# Shaping a minibinder against a hydrogenase maturation protease

The starting design is an 88-residue helical minibinder that meets its target mainly through helices 3, 4 and 5. The target is a hydrogenase maturation protease from the Patescibacteria group, possibly a single domain of it. Every complex described here is a computer model, and every binding outcome is predicted from those models rather than measured.

Target sequence: MKVYIVGNPLVKVDSLPFKLLPKLRKEFPEVRFEEADPTENFIPENDSIIIDTVVGIDHVRLFTDLDEFVPFSSVSAHDYDLGLHLQLLKKLGKIISVSILGIPISIDVSGKKKVMELLHSLFNRSARNPDVSS

Starting binder sequence: MSEEIEREFRRKAEEIKESGGSVGDFKPLIIELVRENPGMTSEDFSRAFEIIEEIIGDLDRLLRELVRYLRRNPEAKREFLEVLRRIN

Predicted complex (target, then binder):
């Protein structure tokens, strides 16, 4: 499983996913976490997860449909439209599917716990699909 | 994309290169193609980008510049996304 941490660590509200990374690596040692800059040849692996700060949401939210994500990415204070970038890659056949785990601009301990719970659920579904085939 | 549409697109792309155009000068060409051809398939869209890549060799820069252009031009972005949604 591949998970990308996206954003600008120099922008305080955008740095939150990067601050979670040490705990994420400890909790999910089998997961390949990578920091990524979408403006530098960013082509995520198929079926990967992108963790990104999203303006306009008030809860941690999983976006599996890029059409639902694009409106939020277009009004972001961040300069680069990740949603449009990903839609273009998909239409060019460079990626098939990707999910965005959206982090609100501020979260508390409850929100951090929700991130961990969602990731546990996602990775358990992925692991169970191979096991269930038996 | 019909052979006629592809030929005309390539001609315009080559004219931009021959005139000393930068990667950014291909942005209006892509936008025009998408706006004028609402029935485009995903294969047509990919073919258009392949043609530009053959000519300039810098698809990543083109993609990045296009994304930035559309962010700065909300009406163009809205129209582009509507057409993009229809591409199979």
């Amino acid at each position: 499983m591949k998970v990308y941490i996206v954003g600008n660590p120099l922008v305080k509200v955008d740095s939150l996913p990067f601050k979670l990374l040490p705990k994420l690596r400890k909790e999910f040692p089998e997961v390949r976490f990578e920091e990524a800059d979408p403006t530098e040849n960013f082509i995520p692996e198929n079926d990967s997860i992108i963790i990104d700060t999203v303006v306009g949401i008030d809860h941690v939210r999983l976006f599996t449909d890029l059409d639902e994500f694009v409106p939020f990415s277009s009004v972001s204070a961040h300069d680069y439209d990740l949603g449009l970038h990903l839609q273009l890659l998909k239409k060019l056949g460079k990626i098939i599917s990707v999910s965005i785990l959206g982090i609100p601009i501020s979260i508390d301990v409850s929100g951090k716990k929700k991130v961990m719970e969602l990731l546990h659920s996602l990775f358990n579904r992925s692991a169970r699909n191979p096991d269930v085939s038996s | 994309m019909s052979e006629e549409i592809e030929r005309e697109f390539r001609r315009k792309a080559e004219e931009i290169k021959e005139s000393g155009g930068s990667v950014g000068d291909f942005k209006p060409l892509i936008i025009e193609l998408v706006r004028e051809n609402p029935g485009m398939t995903s294969e047509d869209f990919s073919r258009a980008f392949e043609i530009i890549e053959e000519i300039i060799g810098d698809l990543d820069r083109l993609l990045r510049e296009l994304v930035r252009y559309l962010r700065r031009n909300p009406e163009a972005k809205r129209e582009f996304l509507e057409v993009l949604r229809r591409i199979n």

The binder's F45, F49, L63, L70, F80 and L84 gather around a target helix that displays L84, L88, K91 and L92. Nearby, the binder's D60, R64, R68 and R71 reach into target loops, and its K77 pairs with the target's D81.

Each step makes one replacement in the binder and compares it with the reference, meaning the best design so far.

## Around the target's K91 and L84

Step 1. Binder I87, in a loop, rests against the target's K91 and hydrogen-bonds to it through the backbone. What does I87W do?

Prediction: The variant is a poorer predicted binder. The backbone bond survives, but the packing against K91 is lost. The broad, rigid indole probably cannot settle where isoleucine does.

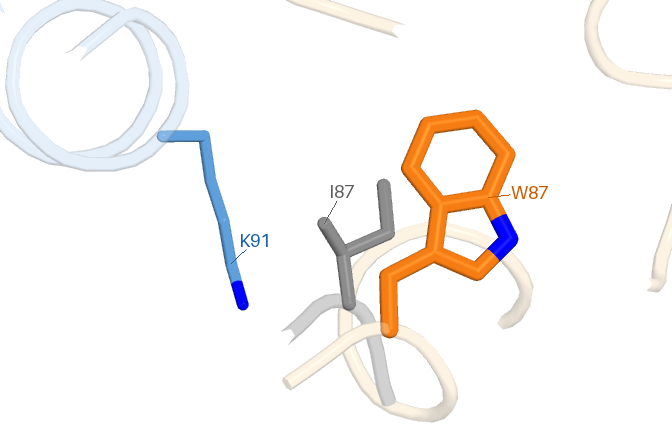
I87W beside target K91, with the old side chain in gray, the new one in orange and the target's residues in blue. In every panel, a dashed line is a polar contact in that particular model; the text counts only contacts that most of the models share.

Step 2. Binder L81, in helix 5, touches the target's V70. How does L81I fare?

Prediction: Expected affinity is about unchanged, and the reference stays. Isoleucine only grazes the target's V70, L84 and Q87, while binder R68 gains contact with target T39. A nonpolar side chain of the same size seems adequate here.

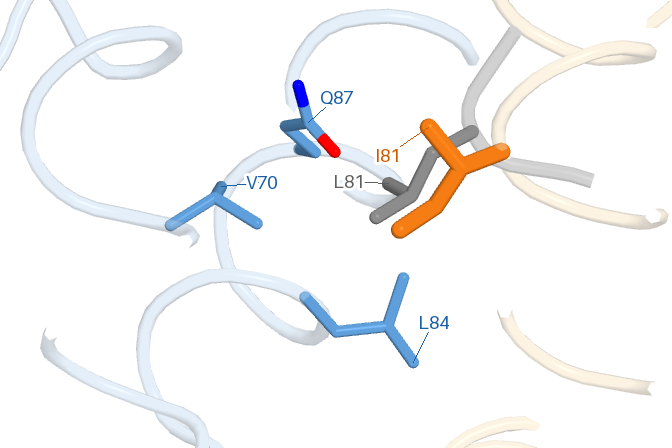
L81I with target V70, L84 and Q87.

Step 3. Binder F45, in helix 3, lies against the target's L88, K91 and L92. What follows from F45W?

Prediction: The calculation disfavors it. Tryptophan keeps only a faint contact with L92. Its double ring is likely too large for the niche between the leucines and the lysine's hydrocarbon stem.

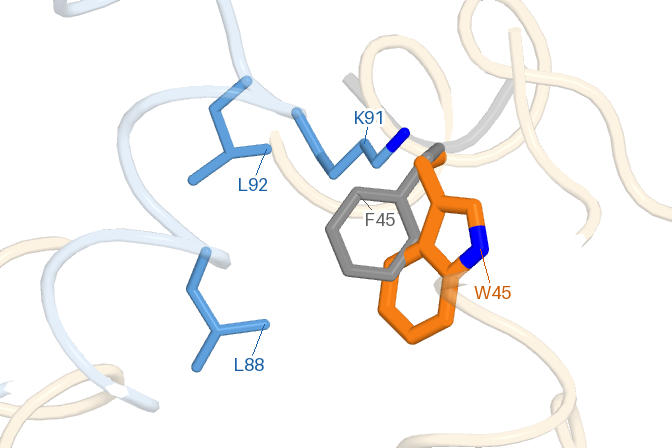
F45W with target L88, K91 and L92.

Step 4. Binder V67, in helix 4, sits among the target's Y80, D81, L84 and H85. Does V67M change anything?

Prediction: The two designs are predicted to bind about equally, so valine stays. Methionine touches just L84 and H85 of that group. Binder D60 and R64 lose their hydrogen bonds to the target backbone, and R68 leaves target Y80. New contacts, from binder K77 to target L84 and binder L84 to target Q87, may offset these losses.

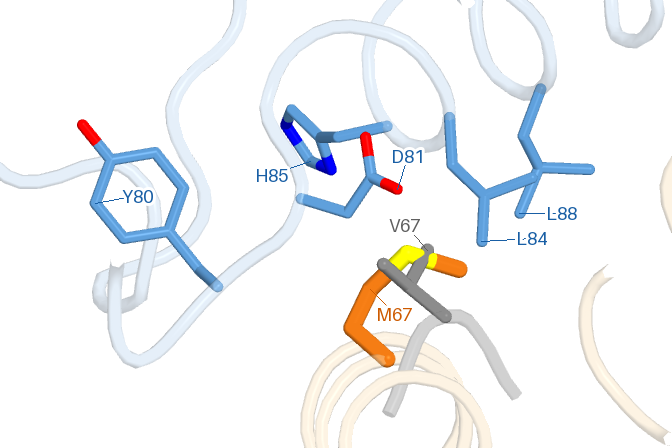
V67M with target Y80, D81, L84, H85 and L88.

## Behind the interface

Step 5. Binder I31, in helix 2, has no lasting contact with the target. What about I31V, which removes one carbon?

Prediction: This replacement is expected to enhance affinity, and it is carried forward in the new reference. Valine makes no steady target contact either, and binder L63 loses touch with target L88. The contacts do not explain the gain, though a small shift in the binder's own packing is possible.

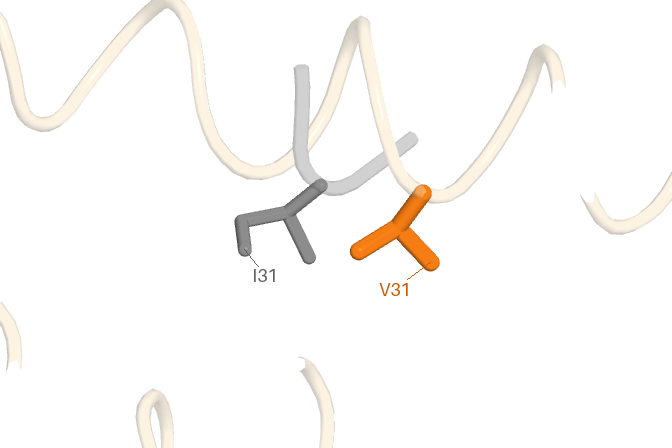
I31V, with the old binder laid onto the new pose and no target residue close enough to draw.

## Along binder helix 5

Step 6. Binder K77 forms a salt bridge with the target's D81. What happens with K77L?

Prediction: The variant is predicted to bind more weakly. Leucine leans on the target's L84 but has no charge to offer D81. The nonpolar contact apparently does not make up for the missing ion pair.

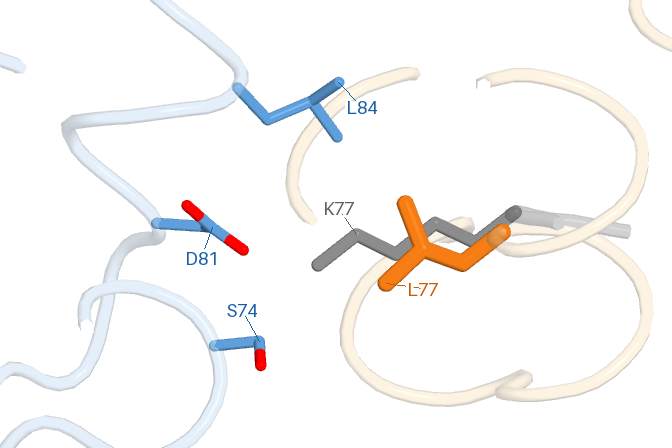
K77L with target S74, D81 and L84.

Step 7. Binder L81 lies next to the target's V70. How does an aromatic replacement, L81F, compare?

Prediction: It is disfavored by the calculation, even though the ring touches both V70 and Q87 of the target. Since isoleucine is tolerated, the bulk or flat shape of phenylalanine is the likely trouble.

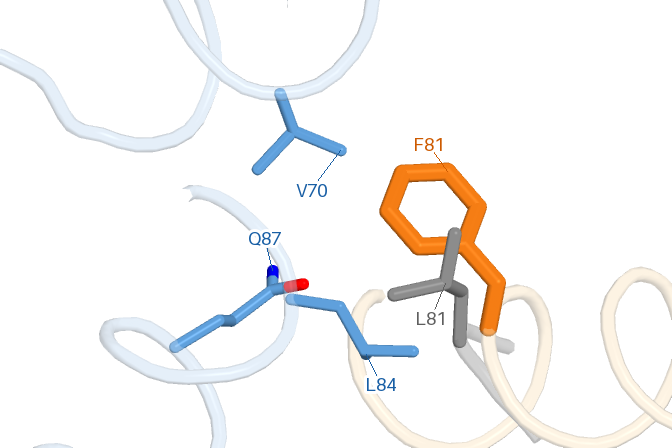
L81F with target V70, L84 and Q87.

Step 8. Binder L84 nestles against the target's L88 and K91, with a backbone hydrogen bond to K91. What is the effect of L84Y?

Prediction: Modelled affinity falls sharply. Tyrosine hydrogen-bonds to the backbone of target Q87 and touches Q87 and K91, but gives up L88 and the original backbone bond. Binder S42 also loses its bond to K91. The larger, more polar side chain probably unsettles the fit around this target helix.

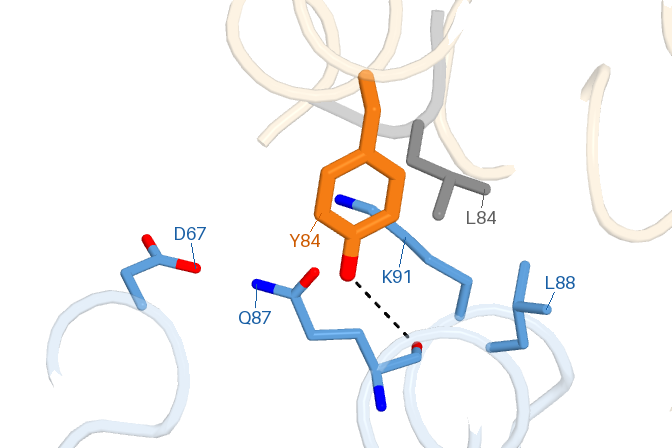
L84Y with target D67, Q87, L88 and K91.

Step 9. The reference has K77 paired with the target's D81. What does the short, polar replacement K77S do?

Prediction: It is a much poorer predicted binder. Serine hydrogen-bonds to target Y80, binder R71 takes over the salt bridge to D81, and binder R64 meets target E40. Meanwhile, binder V67 loses the target's Y80 and H85, and binder R68 loses Y80. Pairing D81 from another position seems to come at the expense of helix 4's fit.

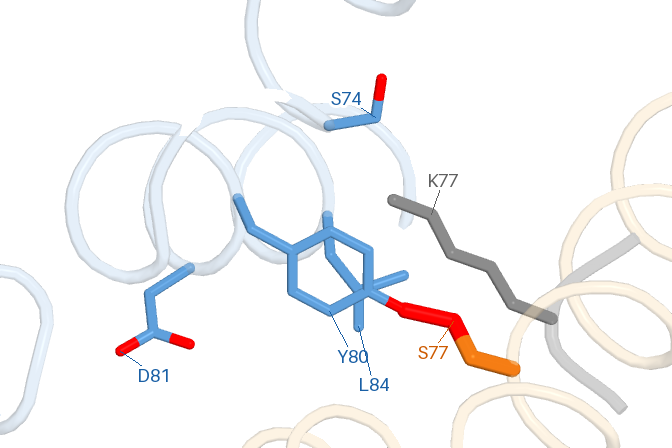
K77S with target S74, Y80, D81 and L84.

## Across binder helices 3 and 4

Step 10. Binder F45 covers the target's L88, K91 and L92. What comes of F45E, which puts a negative charge near that lysine?

Prediction: The calculation strongly disfavors it, and the model finds no reliable placement for the binder, so new contacts cannot be read. Glutamate presumably makes a poor cover for leucines, whatever attraction K91 might offer.

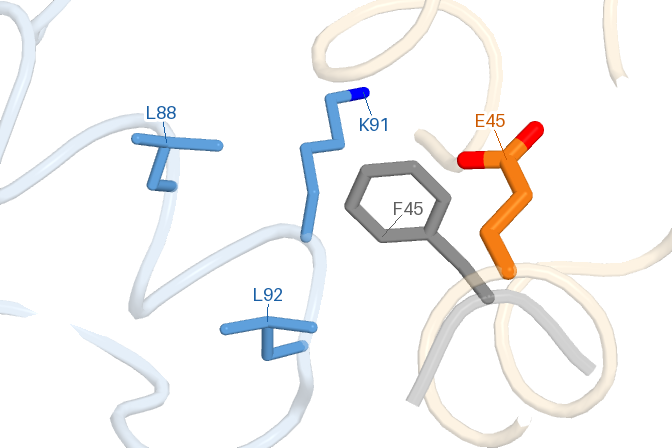
F45E, with the variant laid onto the earlier design's pose, beside target L88, K91 and L92.

Step 11. Binder R68 lies along the target's Y80. How does R68L perform?

Prediction: Computed binding is essentially level, and arginine is kept. Leucine also rests on Y80, which suggests that this contact depends on hydrocarbon surface more than on charge.

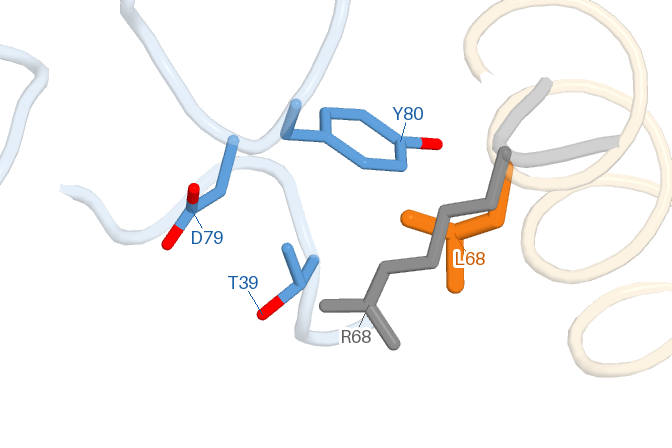
R68L with target T39, D79 and Y80.

Step 12. In the current reference, binder L63 touches the target's L92. What does its isomer do, in L63I?

Prediction: The variant is predicted to bind more tightly and becomes the reference, now carrying I31V and L63I. Isoleucine reaches both L88 and L92 of the target. Binder F49 gains target L88 as well, and binder K77 and L81 gain target L84. Branching nearer the backbone may let the nonpolar surfaces close together more snugly.

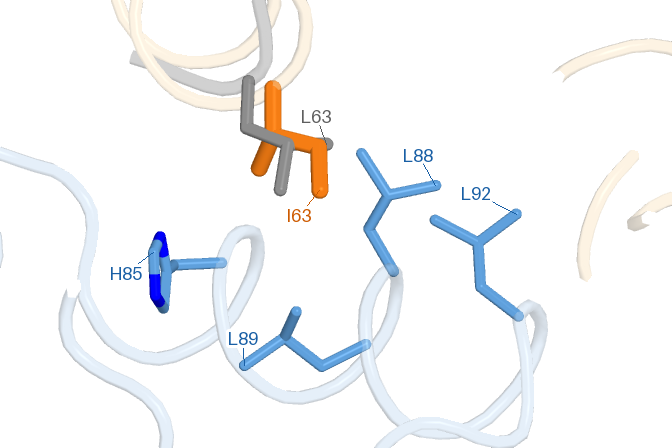
L63I with target H85, L88, L89 and L92.

## The two flanks, helices 5 and 3

Step 13. Binder K77 now touches the target's L84 besides pairing with D81. What results from K77R?

Prediction: The calculation favors it, and K77R joins the reference. Arginine keeps the D81 salt bridge, hydrogen-bonds to the backbone of target V70 and lies against target S74. Elsewhere, binder S46 gains contact with target L92, while binder R71 loses its bond to the backbone of target D79. The gain likely comes from arginine's guanidinium group, which can serve an acid and a backbone carbonyl at once.

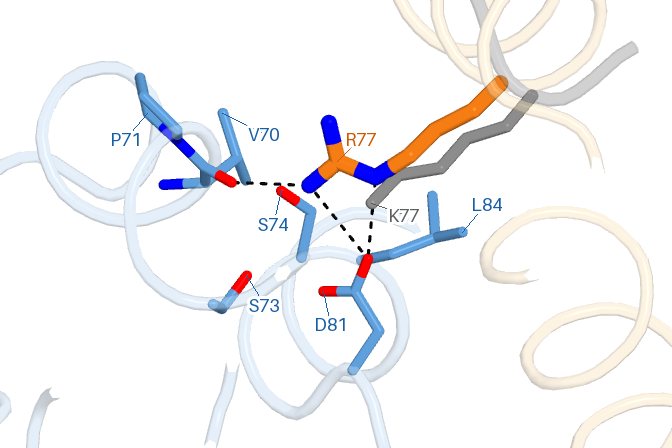
K77R with target V70, S73, S74, D81 and L84.

Step 14. Binder S42 hydrogen-bonds to the backbone of the target's K91. Where does S42R lead?

Prediction: There is little change in expected affinity, and serine remains. Arginine loses the bond and brings a positive charge near K91, and binder S46 slips off target L92. The contacts do not explain the tolerance, though solvent may soften the repulsion.

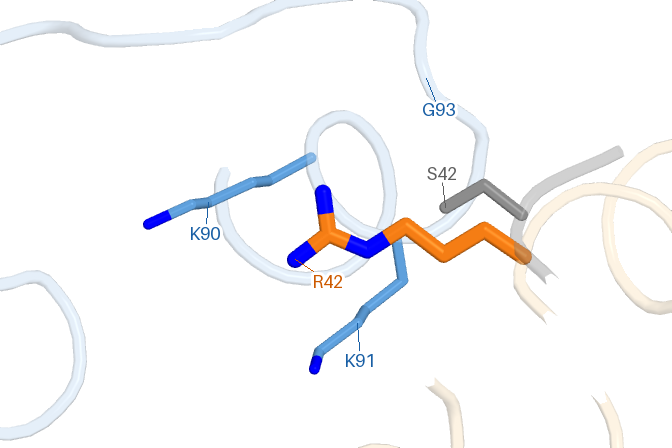
S42R with target K90, K91 and G93.

Step 15. Binder R77 engages the target's V70, S74 and D81. How does R77L compare?

Prediction: Binding is predicted to be much weaker. Leucine trades those partners for target L84. In addition, binder L81 loses target L84, and binder L84 loses target L88. As in step 6, a nonpolar side chain seems a poor match for this polar site.

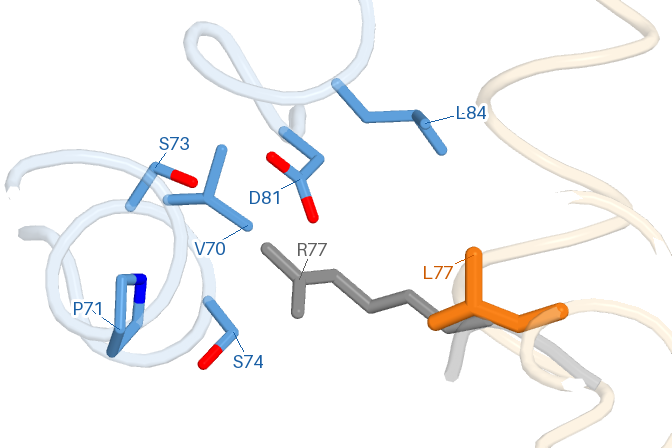
R77L with target V70, S74, D81 and L84.

Step 16. Binder E43, in helix 3, has no regular partner on the target. Does the charge reversal E43R matter?

Prediction: The calculation is indifferent, and the reference stands. Arginine finds no lasting partner either, so the charge here probably has little bearing on the interface.

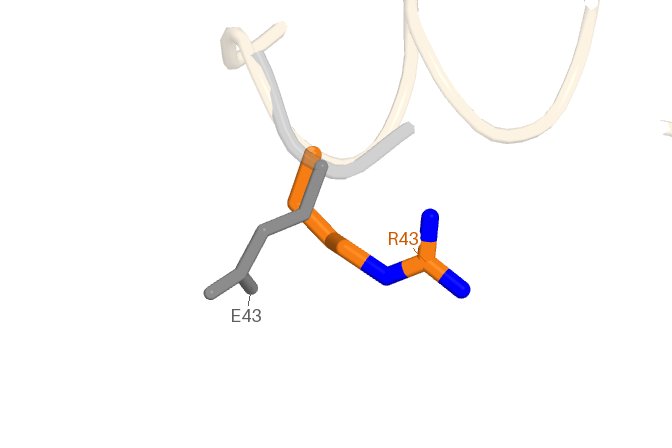
E43R, with no target residue close enough to draw.

Step 17. Binder F49 spans the target's L88 and L92. What does the smaller side chain of F49L do?

Prediction: It is expected to reduce affinity greatly. Leucine holds on to L92 but no longer meets L88. The phenyl ring's reach appears necessary to cover this part of the nonpolar patch.

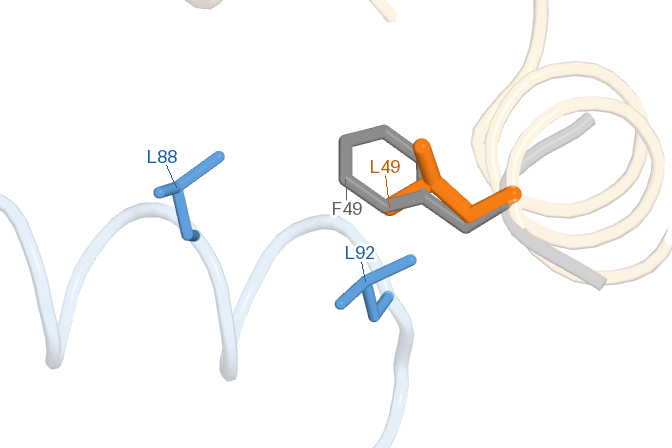
F49L with target L88 and L92.

Step 18. Binder R77 links the target's D81 and V70 backbone while resting on S74. What is the outcome of R77S?

Prediction: The variant is a poorer predicted binder. Serine merely brushes target L84. Together with step 9, this suggests that polarity alone is insufficient without length and positive charge.

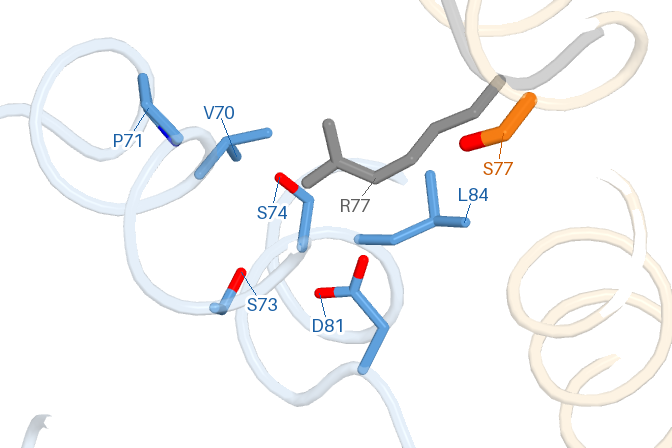
R77S with target V70, S74, D81 and L84.

Step 19. Binder F45 fits against the target's L88, K91 and L92. How does a different ring fare, in F45H?

Prediction: It is heavily disfavored by the calculation, and the modelled complex is too uncertain to assign contacts. Histidine is smaller and more polar than phenylalanine. With tryptophan and glutamate also disfavored, this site appears selective for both size and nonpolar character.

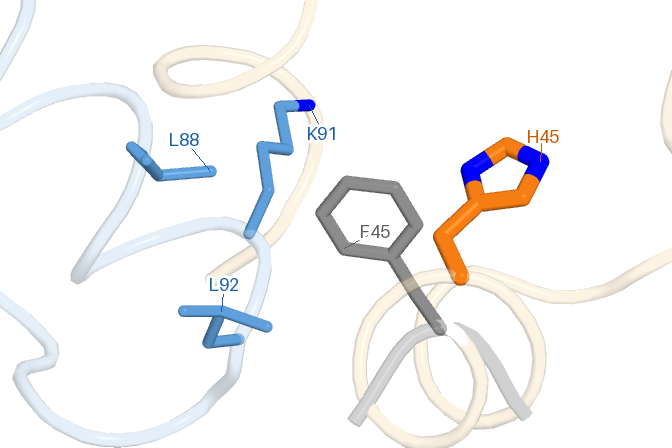
F45H, with the variant laid onto the earlier design's pose, beside target L88, K91 and L92.

## The resulting interface

The best design overall carries I31V, L63I and K77R. It is predicted to bind far more tightly than the starting design, and its interface is modelled with confidence.

Final binder sequence: MSEEIEREFRRKAEEIKESGGSVGDFKPLIVELVRENPGMTSEDFSRAFEIIEEIIGDLDRLIRELVRYLRRNPEARREFLEVLRRIN

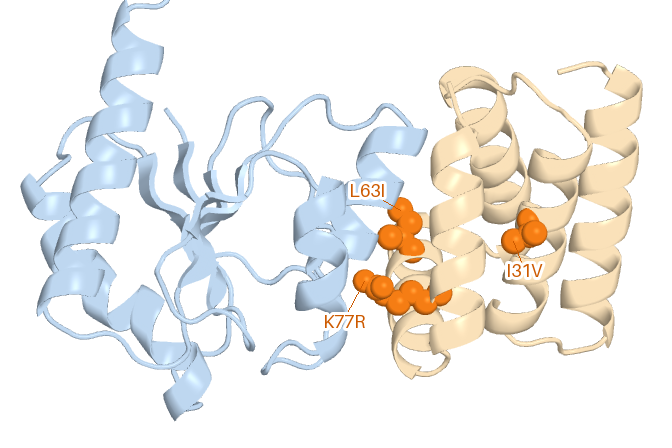
The whole final complex, with the target in pale blue, the binder in pale orange and the side chains that differ from the start as orange spheres.

What does this target want from a binder? The predictions favor a closely fitted nonpolar cover over the target's L88, L92 and the stem of K91. That means phenylalanine at binder positions 45 and 49, isoleucine at 63 and 87, and leucine at 84. They also favor a long, positive side chain at binder position 77, where arginine does best, reaching both the target's D81 and its V70 backbone. Binder R64 and R71 hydrogen-bond to the target backbone and F80 touches target L88, but these positions are untested.

The calculations leave room for the replacements tried at binder positions 42, 43, 67 and 68, and for either leucine or isoleucine at 81. They prefer valine at 31, for reasons the contacts do not show. They weigh against bulkier aromatic side chains at binder positions 45, 81, 84 and 87, polar ones at 45, a smaller one at 49, and giving up the positive charge at 77.